# Side-chain swaps in an antibody Fv modelled against Gloeobacter acyl carrier protein

The target is acyl carrier protein from Gloeobacter.

Target sequence: MAFIDNFDTDSRPAAPSPSAGPTLARLAQWLSEILDQPLVEADLHLPLIYVGIDSLMALEFKTRILKELGVDVPINLLFNLTSCVQLATLVQDALADHAVLEIQ

Starting Fv, with each chain numbered sequentially: VH: QVQLVQSGAEVKKPGASVKVSCKVSGYTITRYDIHWVRQAPGKGLEWMGGFFPLIGKPIYAQKFQGRVTMTEDTSTDTAYMELSSLRSEDTAVYYCATSYPGGSYPNIFDPWGRGTLVTVSS VL: QSALTQPPSASGSPGQSVTISCTGTSSDVLGYSPVSWYQQHPGKAPKLMIYEDSKRPSGVPDRFSGSKSGNTASLTVSGLQAEDEADYYCSSLDIFRSAIVFGTGTKVTVL

Predicted complex (target, then binder):
């Protein structure tokens, strides 16, 4: 499944990514809870630092992903140019491959 | 419409520094990432780094870490890229570019400046 | 060394199609990040043609199309015209290095 975005507006980014659905939905929910704000689809494509994550929130997010999914995401991926959609793909690959320890 | 106006061509000797400017017109510079991309004669495009206003700091390509400084002056809506310890292989056209507002990812550049030729020769 | 490899050249006759590939040296870039495509005529700045794998900015004709599958992205120029003769670069994000990367470039010739 690919992104499908064919509207011509500067204010509205793309339709959601269906291939990352369950993992993306879980990460987005946890991110929304950590930020204490609702997220729209467009926010999931922005770097996490643009959505408002700080270093303490990044540590909380990392801890939650590890606790709930068993995936240990390096902190630098959470406090950098990585979007929630990109993170979901990385986490899905780690779950399928059991290679989470090698990403560090 | 957003426009990026770059400073003029420069000729430098090895070991010197160069500072290229990129004036943003049509909006306030703090709303957009400003990236610097260079192209040596007959060669491809090379990302040097960018300044990201939302985090208030630059991110540099590893190759240029320690030699490049990217800054902004919000009072003049002007971005700067300074490259030190110049070598002949730094001869290139240096572009500034900004993030396309219709896209969500940082590798989407529109518009671009016209480029600034920097020649490093002894 | 570029993380994204493109063929150095491609050619087609007017009205035909040309497809340019962009392949990551590893899955660390195209496996996680969307691709953009840029067209560059000699002496000019690059122009954004495709973003987020397959989207066209306003003003780019629909004969330019992009796709990505796995570790390979493709740009297809259909209905080839003389003005399509240019250099083409893919670009993506290496999230592990916090770096934007460009492909090696492809010179398209219209025969």
């Amino acid at each position: 499944m690919a992104f499908i975005d064919n509207f011509d507006t500067d204010s509205r980014p793309a339709a959601p990514s269906p291939s990352a659905g369950p993992t993306l939905a879980r990460l987005a929910q946890w991110l929304s809870e950590i930020l204490d704000q609702p997220l729209v689809e467009a926010d999931l494509h922005l770097p996490l630092i643009y959505v408002g994550i700080d270093s303490l929130m990044a540590l909380e997010f990392k801890t939650r992903i590890l606790k709930e999914l068993g995936v240990d995401v390096p902190i630098n991926l959470l406090f950098n140019l990585t979007s929630c959609v990109q993170l979901a793909t990385l986490v899905q690959d780690a779950l399928a491959d059991h290679a989470v320890l090698e990403i560090q | 419409q957003v426009q990026l106006v770059q400073s003029g061509a420069e000729v430098k000797k090895p070991g010197a520094s160069v500072k290229v400017s990129c004036k943003v017109s049509g909006y306030t510079i703090t709303r957009y990432d400003i990236h610097w991309v260079r192209q040596a004669p007959g060669k491809g495009l090379e990302w040097m780094g960018g300044f990201f206003p939302l985090i208030g700091k630059p991110i540099y390509a590893q190759k240029f870490q320690g030699r490049v400084t990217m800054t902004e002056d919000t009072s003049t809506d002007t971005a700067y890229m300074e490259l030190s310890s110049l070598r002949s292989e730094d001869t290139a056209v240096y572009y500034c570019a900004t993030s396309y507002p219709g896209g969500s990812y940082p590798n989407i550049f529109d518009p671009w400046g016209r480029g600034t030729l920097v020649t490093v020769s002894s | 060394q570029s993380a994204l490899t493109q063929p150095p050249s491609a050619s087609g006759s007017p009205g035909q199609s040309v497809t340019i590939s962009c392949t990551g040296t590893s899955s660390d870039v195209l496996g996680y990040s969307p691709v953009s495509w840029y067209q560059q005529h000699p002496g000019k700045a690059p122009k954004l043609m495709i973003y987020e794998d397959s989207k066209r900015p306003s003003g780019v004709p629909d004969r330019f199309s992009g796709s990505k599958s796995g570790n390979t992205a493709s740009l297809t120029v259909s209905g080839l015209q003389a003005e399509d003769e240019a250099d083409y670069y893919c670009s993506s994000l290496d999230i592990f290095r916090s770096a934007i990367v460009f492909g090696t470039g492809t010179k398209v010739t219209v025969l």

All structures and binding changes described here are computed predictions, not laboratory measurements.

## The CDR3 loops and their neighbors

Heavy-chain Asp33→Glu + light-chain Ile95→Glu likely makes the Fv a looser binder than the starting design, which remains the template. Asp33 in CDR-H1 hydrogen-bonds to target Tyr50, and Ile95 in CDR-L3 rests against target Leu77, Thr82 and Gln86. The variant has no reliable pose. A carboxylate may suit the partly nonpolar site of Ile95 poorly, though either swap could be responsible.

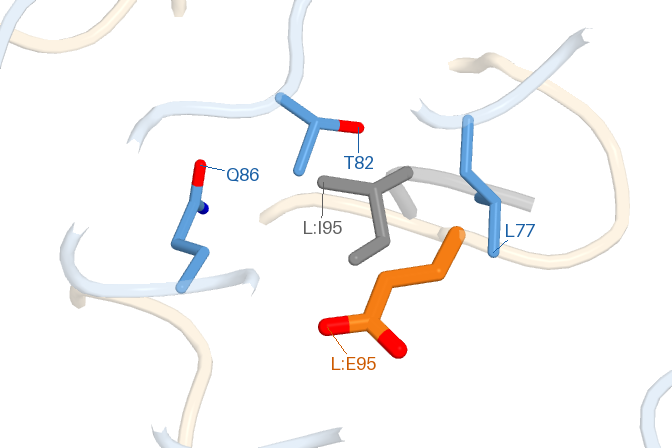
Light-chain Ile95→Glu overlaid on the earlier pose near target Leu77, Thr82 and Gln86, with the old side chain gray, the new one orange and target residues blue. The close-ups each come from a single predicted structure, whose polar contacts are dashed; some don't hold up in repeat predictions, and the text doesn't count them.

For heavy-chain Ser104→Pro + light-chain Gly31→His, the predicted binding verdict is favorable. The pose shifts, with proline in CDR-H3 keeping serine's contact with target His45. In CDR-L1, where glycine only grazed target Thr89, histidine packs against it and hydrogen-bonds to target Asp93. Either the added bond or a stiffer heavy-chain loop could help. Both swaps enter the template.

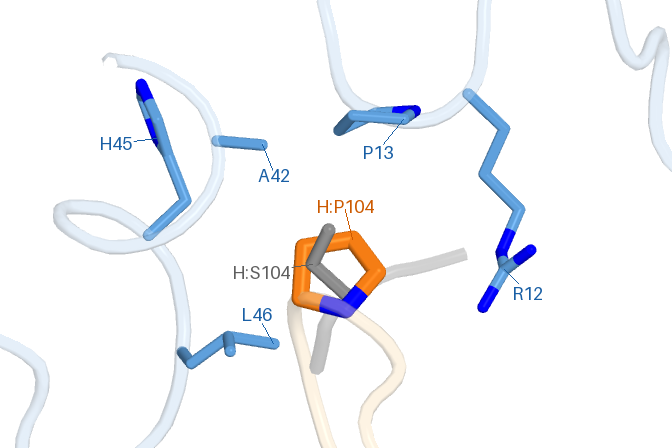
Heavy-chain Ser104→Pro with target Ala42, His45 and Leu46 among the residues drawn.

Modelled binding by the heavy-chain Tyr100→Arg + light-chain Leu93→Tyr design surpasses that of the template. Neither residue at CDR-H3 position 100 touches the target consistently. In CDR-L3, Leu93 simply packed against target Leu81, whereas tyrosine covers target Asn80 and Leu81 and hydrogen-bonds to Asn80 and the Leu81 backbone. The pose moves, and the light-chain Ile95 backbone also bonds to Asn80. The new contacts point toward tyrosine without isolating it, and both swaps are kept.

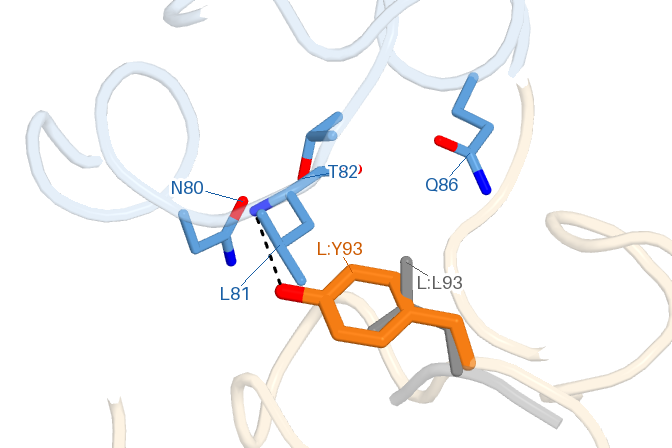
Light-chain Leu93→Tyr beside target Asn80, Leu81, Thr82 and Gln86.

## The surface around target Tyr50, Leu81 and Gln86

Heavy-chain Phe52→Met appears highly detrimental to predicted binding. The CDR-H2 phenylalanine lies against target Leu81, and with methionine the complex cannot be placed confidently. Since methionine is also hydrophobic, the site may need the shape and rigidity of a ring. Phe52 stays.

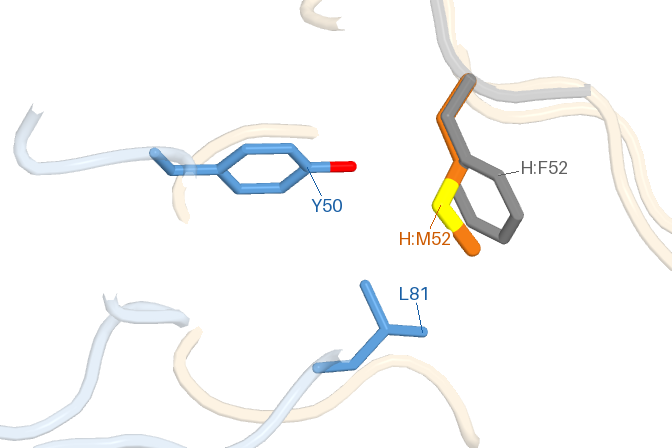
Heavy-chain Phe52→Met overlaid on the earlier pose near target Tyr50 and Leu81.

Heavy-chain Tyr105→Phe + light-chain Tyr32→Ile is expected to weaken binding sharply. Tyr105 in CDR-H3 hydrogen-bonds to target His45 and packs against His45 and Gln86. Tyr32 in CDR-L1 covers target Thr89 and Leu90 and bonds to Asp93. Both swaps remove a hydroxyl, which may explain why no dependable pose emerges, but their shares cannot be separated. The template is unchanged.

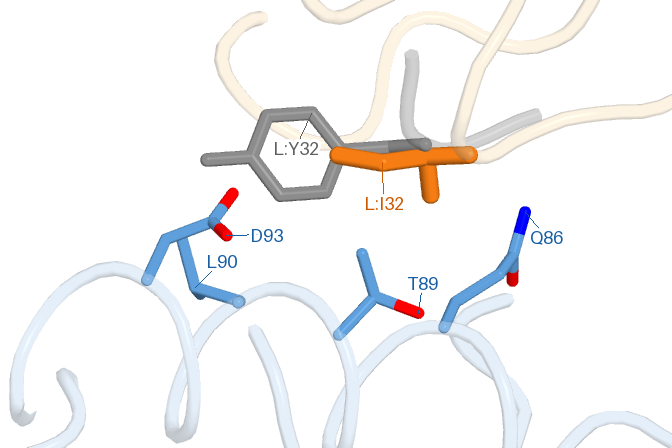
Light-chain Tyr32→Ile with target Gln86, Thr89, Leu90 and Asp93.

Heavy-chain Asp33→Tyr + light-chain Tyr93→Arg likely gives a much looser binder. A bulky ring replaces the small acid bonded to target Tyr50, while a flexible cation replaces the ring covering target Asn80 and Leu81. With no trustworthy pose, crowding and lost packing are only possible explanations. Neither swap is retained.

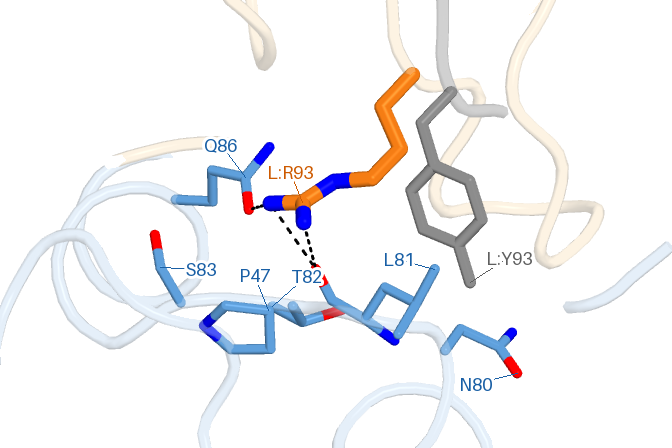
Light-chain Tyr93→Arg with target Asn80, Leu81, Thr82 and Gln86 among the residues drawn.

Looking at heavy-chain Pro106→Phe + light-chain Tyr93→Arg, the computed binding verdict is strongly unfavorable. Phenylalanine extends the CDR-H3 proline's contact with target Leu81 to Pro47 and Tyr50. Arginine keeps tyrosine's packing and backbone bond with Leu81 but loses target Asn80.

As the pose shifts, heavy-chain Phe52 trades Leu81 for Tyr50, heavy-chain Tyr105 leaves target His45, and light-chain Ile95 reaches target Leu90. The new contacts apparently fail to compensate for those displaced, and the template stands.

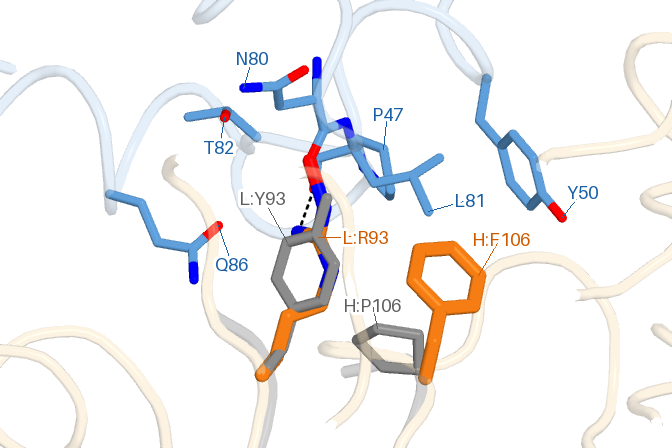
Light-chain Tyr93→Arg + heavy-chain Pro106→Phe near target Pro47, Tyr50, Asn80 and Leu81, with the old binder overlaid on the new pose.

Predicted binding by the heavy-chain Ile59→Thr + light-chain Ser33→Phe design falls far behind that of the template. Ile59 in CDR-H2 leans on target Leu81, and Ser33 in CDR-L1 hydrogen-bonds to target Gln86. Threonine offers less nonpolar surface, while phenylalanine adds bulk and cannot make serine's side-chain bond. Either could account for the uncertain pose, and both are dropped.

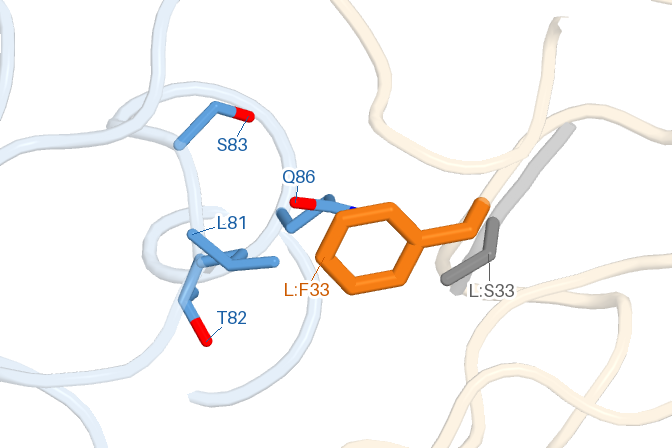
Light-chain Ser33→Phe overlaid on the earlier pose near target Leu81, Thr82, Ser83 and Gln86.

Heavy-chain Pro101→Tyr + Gly102→Asp appears very damaging to modelled binding. In the template, these CDR-H3 residues only brush the target, both at Tyr50 and the glycine also at Leu46. Such light contacts do not explain why the variant lacks a credible pose, although larger side chains might distort the loop. The pair is discarded.

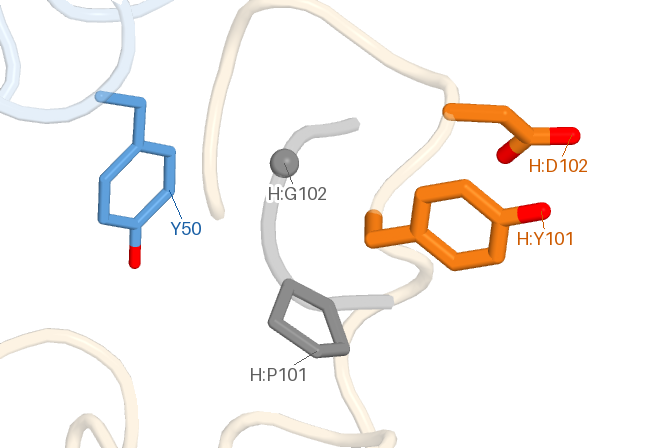
Heavy-chain Pro101→Tyr + Gly102→Asp overlaid on the earlier pose beside target Tyr50.

## The target's Asn80 loop and Asp93 helix

Light-chain Ser98→Asn is predicted to improve binding. The CDR-L3 serine both packs against and hydrogen-bonds to target Asn80, whereas asparagine keeps only the packing. Heavy-chain Asp33 also loses its bond to target Tyr50, and heavy-chain Tyr105 its contact with target Gln86. These losses do not explain the gain, but they suggest that those particular contacts are dispensable. Asn98 joins the template.

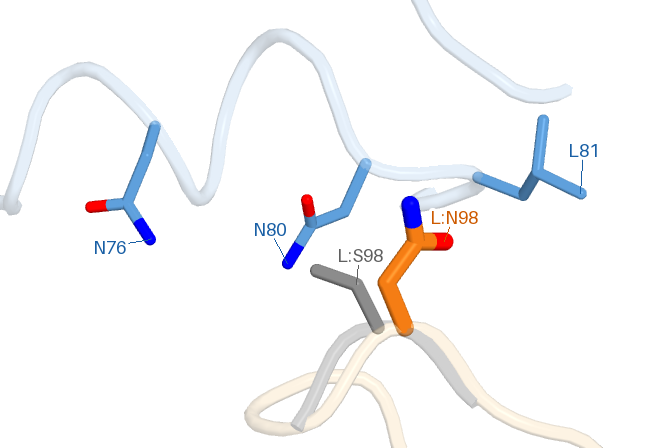
Light-chain Ser98→Asn with target Asn76, Asn80 and Leu81.

Light-chain His31→Glu + Tyr32→Asn likely makes the Fv a far looser binder. Both original residues pack against target Thr89 and hydrogen-bond to Asp93, and the tyrosine also covers target Leu90. No convincing pose results. Glutamate may be repelled by Asp93, and asparagine is probably too short to replace the ring. The template keeps both residues.

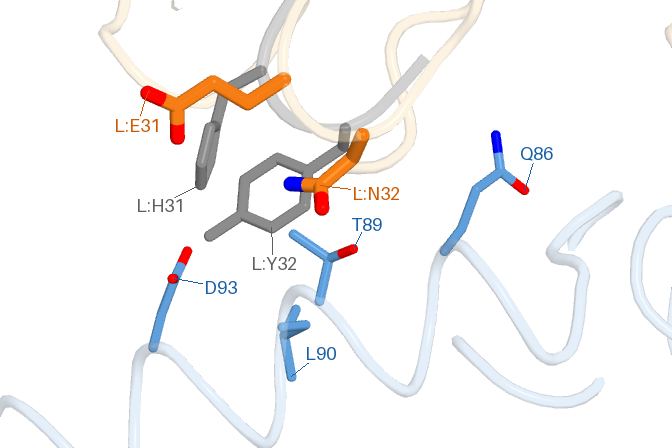
Light-chain His31→Glu + Tyr32→Asn overlaid on the earlier pose near target Gln86, Thr89, Leu90 and Asp93.

For light-chain Tyr32→His + Asn98→Trp, the predicted binding verdict is decidedly unfavorable. Histidine can donate a hydrogen bond but may lack tyrosine's reach across target Thr89 and Leu90 to Asp93. Tryptophan puts a large ring where a compact amide met target Asn80. The pose is too uncertain to distinguish these effects, and neither swap is adopted.

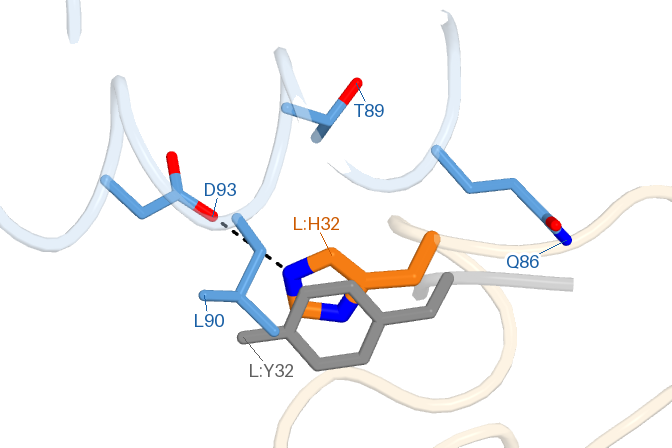
Light-chain Tyr32→His with target Gln86, Thr89, Leu90 and Asp93.

Computed binding by the heavy-chain Pro101→Ser design exceeds that of the template. Neither residue makes a lasting contact with the target, so the contacts offer no explanation. A small residue without proline's backbone restraint may let CDR-H3 settle more comfortably. Ser101 is carried forward.

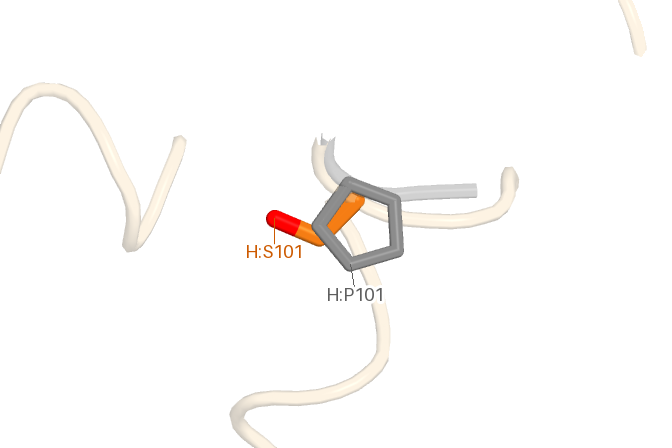
Heavy-chain Pro101→Ser, with no target residue near enough to be drawn.

Light-chain Asn98→Leu appears strongly detrimental to predicted binding. Asparagine touched only target Asn80, while leucine also reaches Asn76, Leu77 and Ile103 in a shifted pose. Heavy-chain Asp33 regains its bond to target Tyr50, and light-chain Tyr93 bonds to Asn80 and meets target Thr82.

However, light-chain Ile95 and Phe96 both leave Leu77, and Ile95 loses its backbone bond to Asn80. Leucine seems to win its contacts at the expense of its CDR-L3 neighbors. Asn98 stays.

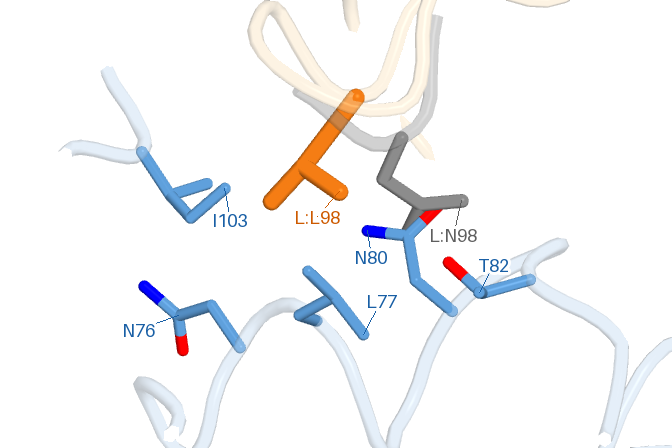
Light-chain Asn98→Leu near target Asn76, Leu77, Asn80 and Ile103, with the old binder overlaid on the new pose.

Light-chain Tyr93→Leu is expected to weaken binding greatly. This return to the starting residue preserves packing against target Leu81 but removes the hydrogen bond to its backbone. Light-chain Asn98 picks up that backbone bond and touches Leu81, and heavy-chain Asp33 bonds to target Tyr50, yet these do not compensate. The single swap isolates the value of tyrosine, probably its ring and hydroxyl together, and Tyr93 is retained.

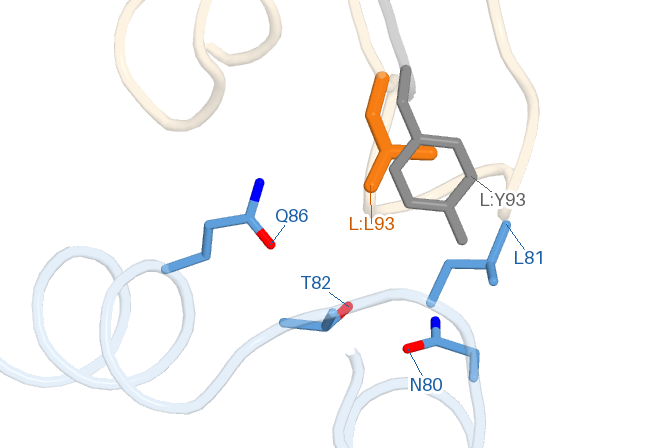
Light-chain Tyr93→Leu beside target Asn80, Leu81, Thr82 and Gln86.

## Heavy-chain contacts from target His45 to Leu81

Heavy-chain Gly103→Asn + Tyr105→Leu likely produces a much looser binder. Glycine skimmed target Leu46, Pro47 and Tyr50, while asparagine skims only Tyr50. Leucine makes no stable target contact, giving up tyrosine's packing and hydrogen bond with target His45. The pose shifts, and light-chain Asn98 bonds to the target Leu81 backbone. Losing His45 is a plausible cause, though replacing glycine could also strain CDR-H3. The template is unchanged.

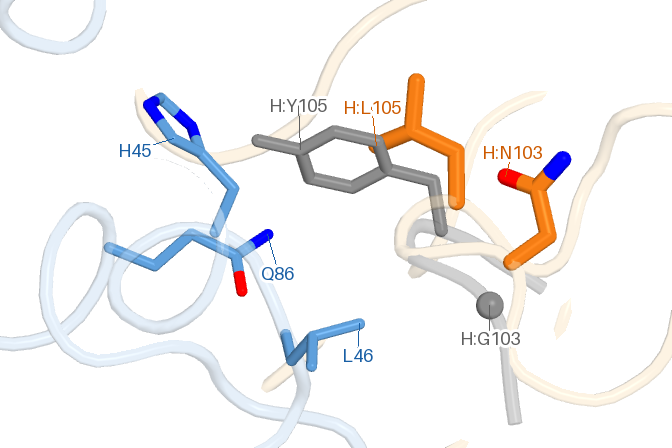
Heavy-chain Gly103→Asn + Tyr105→Leu with target His45, Leu46 and Gln86.

Looking at heavy-chain Phe52→Asn, the modelled binding verdict is heavily unfavorable. A small polar amide replaces the ring against target Leu81, and no reliable pose is found. Together with the methionine design, this suggests that the position needs a broad, rigid, nonpolar face. Phe52 is kept.

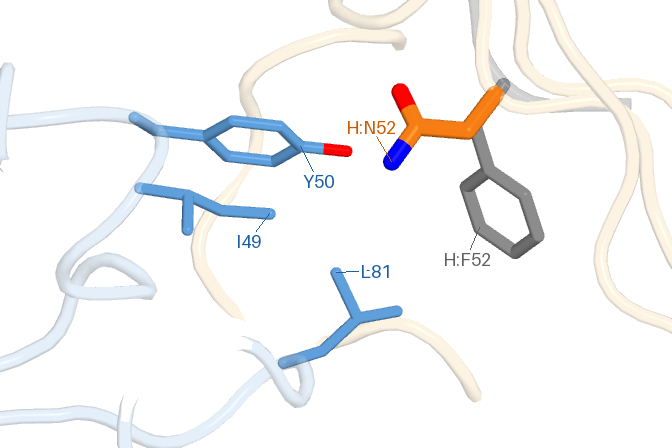
Heavy-chain Phe52→Asn overlaid on the earlier pose near target Ile49, Tyr50 and Leu81.

Predicted binding by the heavy-chain Leu54→Ser design resembles that of the template. Serine still touches target Tyr50, as the CDR-H2 leucine did, so a large hydrophobic side chain seems unnecessary here. With no clear gain, Leu54 remains.

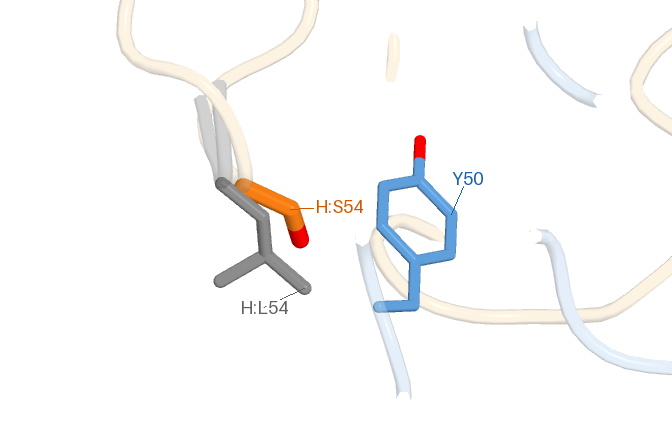
Heavy-chain Leu54→Ser beside target Tyr50, with the old binder overlaid on the new pose.

## The assembled interface

The best design carries heavy-chain Tyr100→Arg + Pro101→Ser + Ser104→Pro and light-chain Gly31→His + Leu93→Tyr + Ser98→Asn. It is predicted to bind far better than the starting Fv, with a confidently modelled interface.

Final sequence: VH: QVQLVQSGAEVKKPGASVKVSCKVSGYTITRYDIHWVRQAPGKGLEWMGGFFPLIGKPIYAQKFQGRVTMTEDTSTDTAYMELSSLRSEDTAVYYCATSRSGGPYPNIFDPWGRGTLVTVSS VL: QSALTQPPSASGSPGQSVTISCTGTSSDVLHYSPVSWYQQHPGKAPKLMIYEDSKRPSGVPDRFSGSKSGNTASLTVSGLQAEDEADYYCSSYDIFRNAIVFGTGTKVTVL

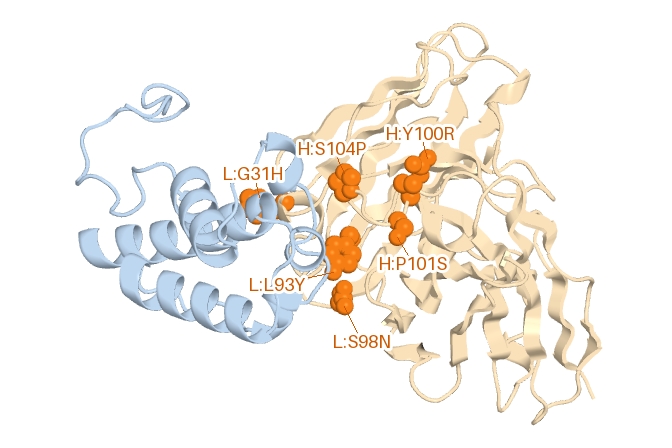
The whole final complex, with the target pale blue, the binder pale orange and side chains that differ from the start as orange spheres.

The predictions favor an interface centered on target Leu81, surrounded by heavy-chain Phe52, Ile59 and Pro106 and light-chain Tyr93. Single swaps give the firmest support to an aromatic ring at heavy-chain 52 and a tyrosine bonded to the Leu81 backbone at light-chain 93. Nearby, they favor a compact polar residue at light-chain 98, preferably asparagine, in a pose where light-chain Ile95 and Phe96 rest on target Leu77.

On either flank, the favored side chains combine packing with hydrogen bonding, though the evidence comes from paired swaps. Light-chain His31 and Tyr32 meet target Thr89 and Asp93, with Tyr32 also covering Leu90 and light-chain Ser33 bonding to Gln86. Heavy-chain Tyr105 holds target His45. Serine is preferred to proline at heavy-chain 101, while heavy-chain 54 accepts serine or leucine.

The predictions argue against removing these aromatic rings and, less directly, against placing acids beside target Asp93 or Leu77. They also disfavor hydrophobic replacements that gain contacts of their own while pulling established ones out of place.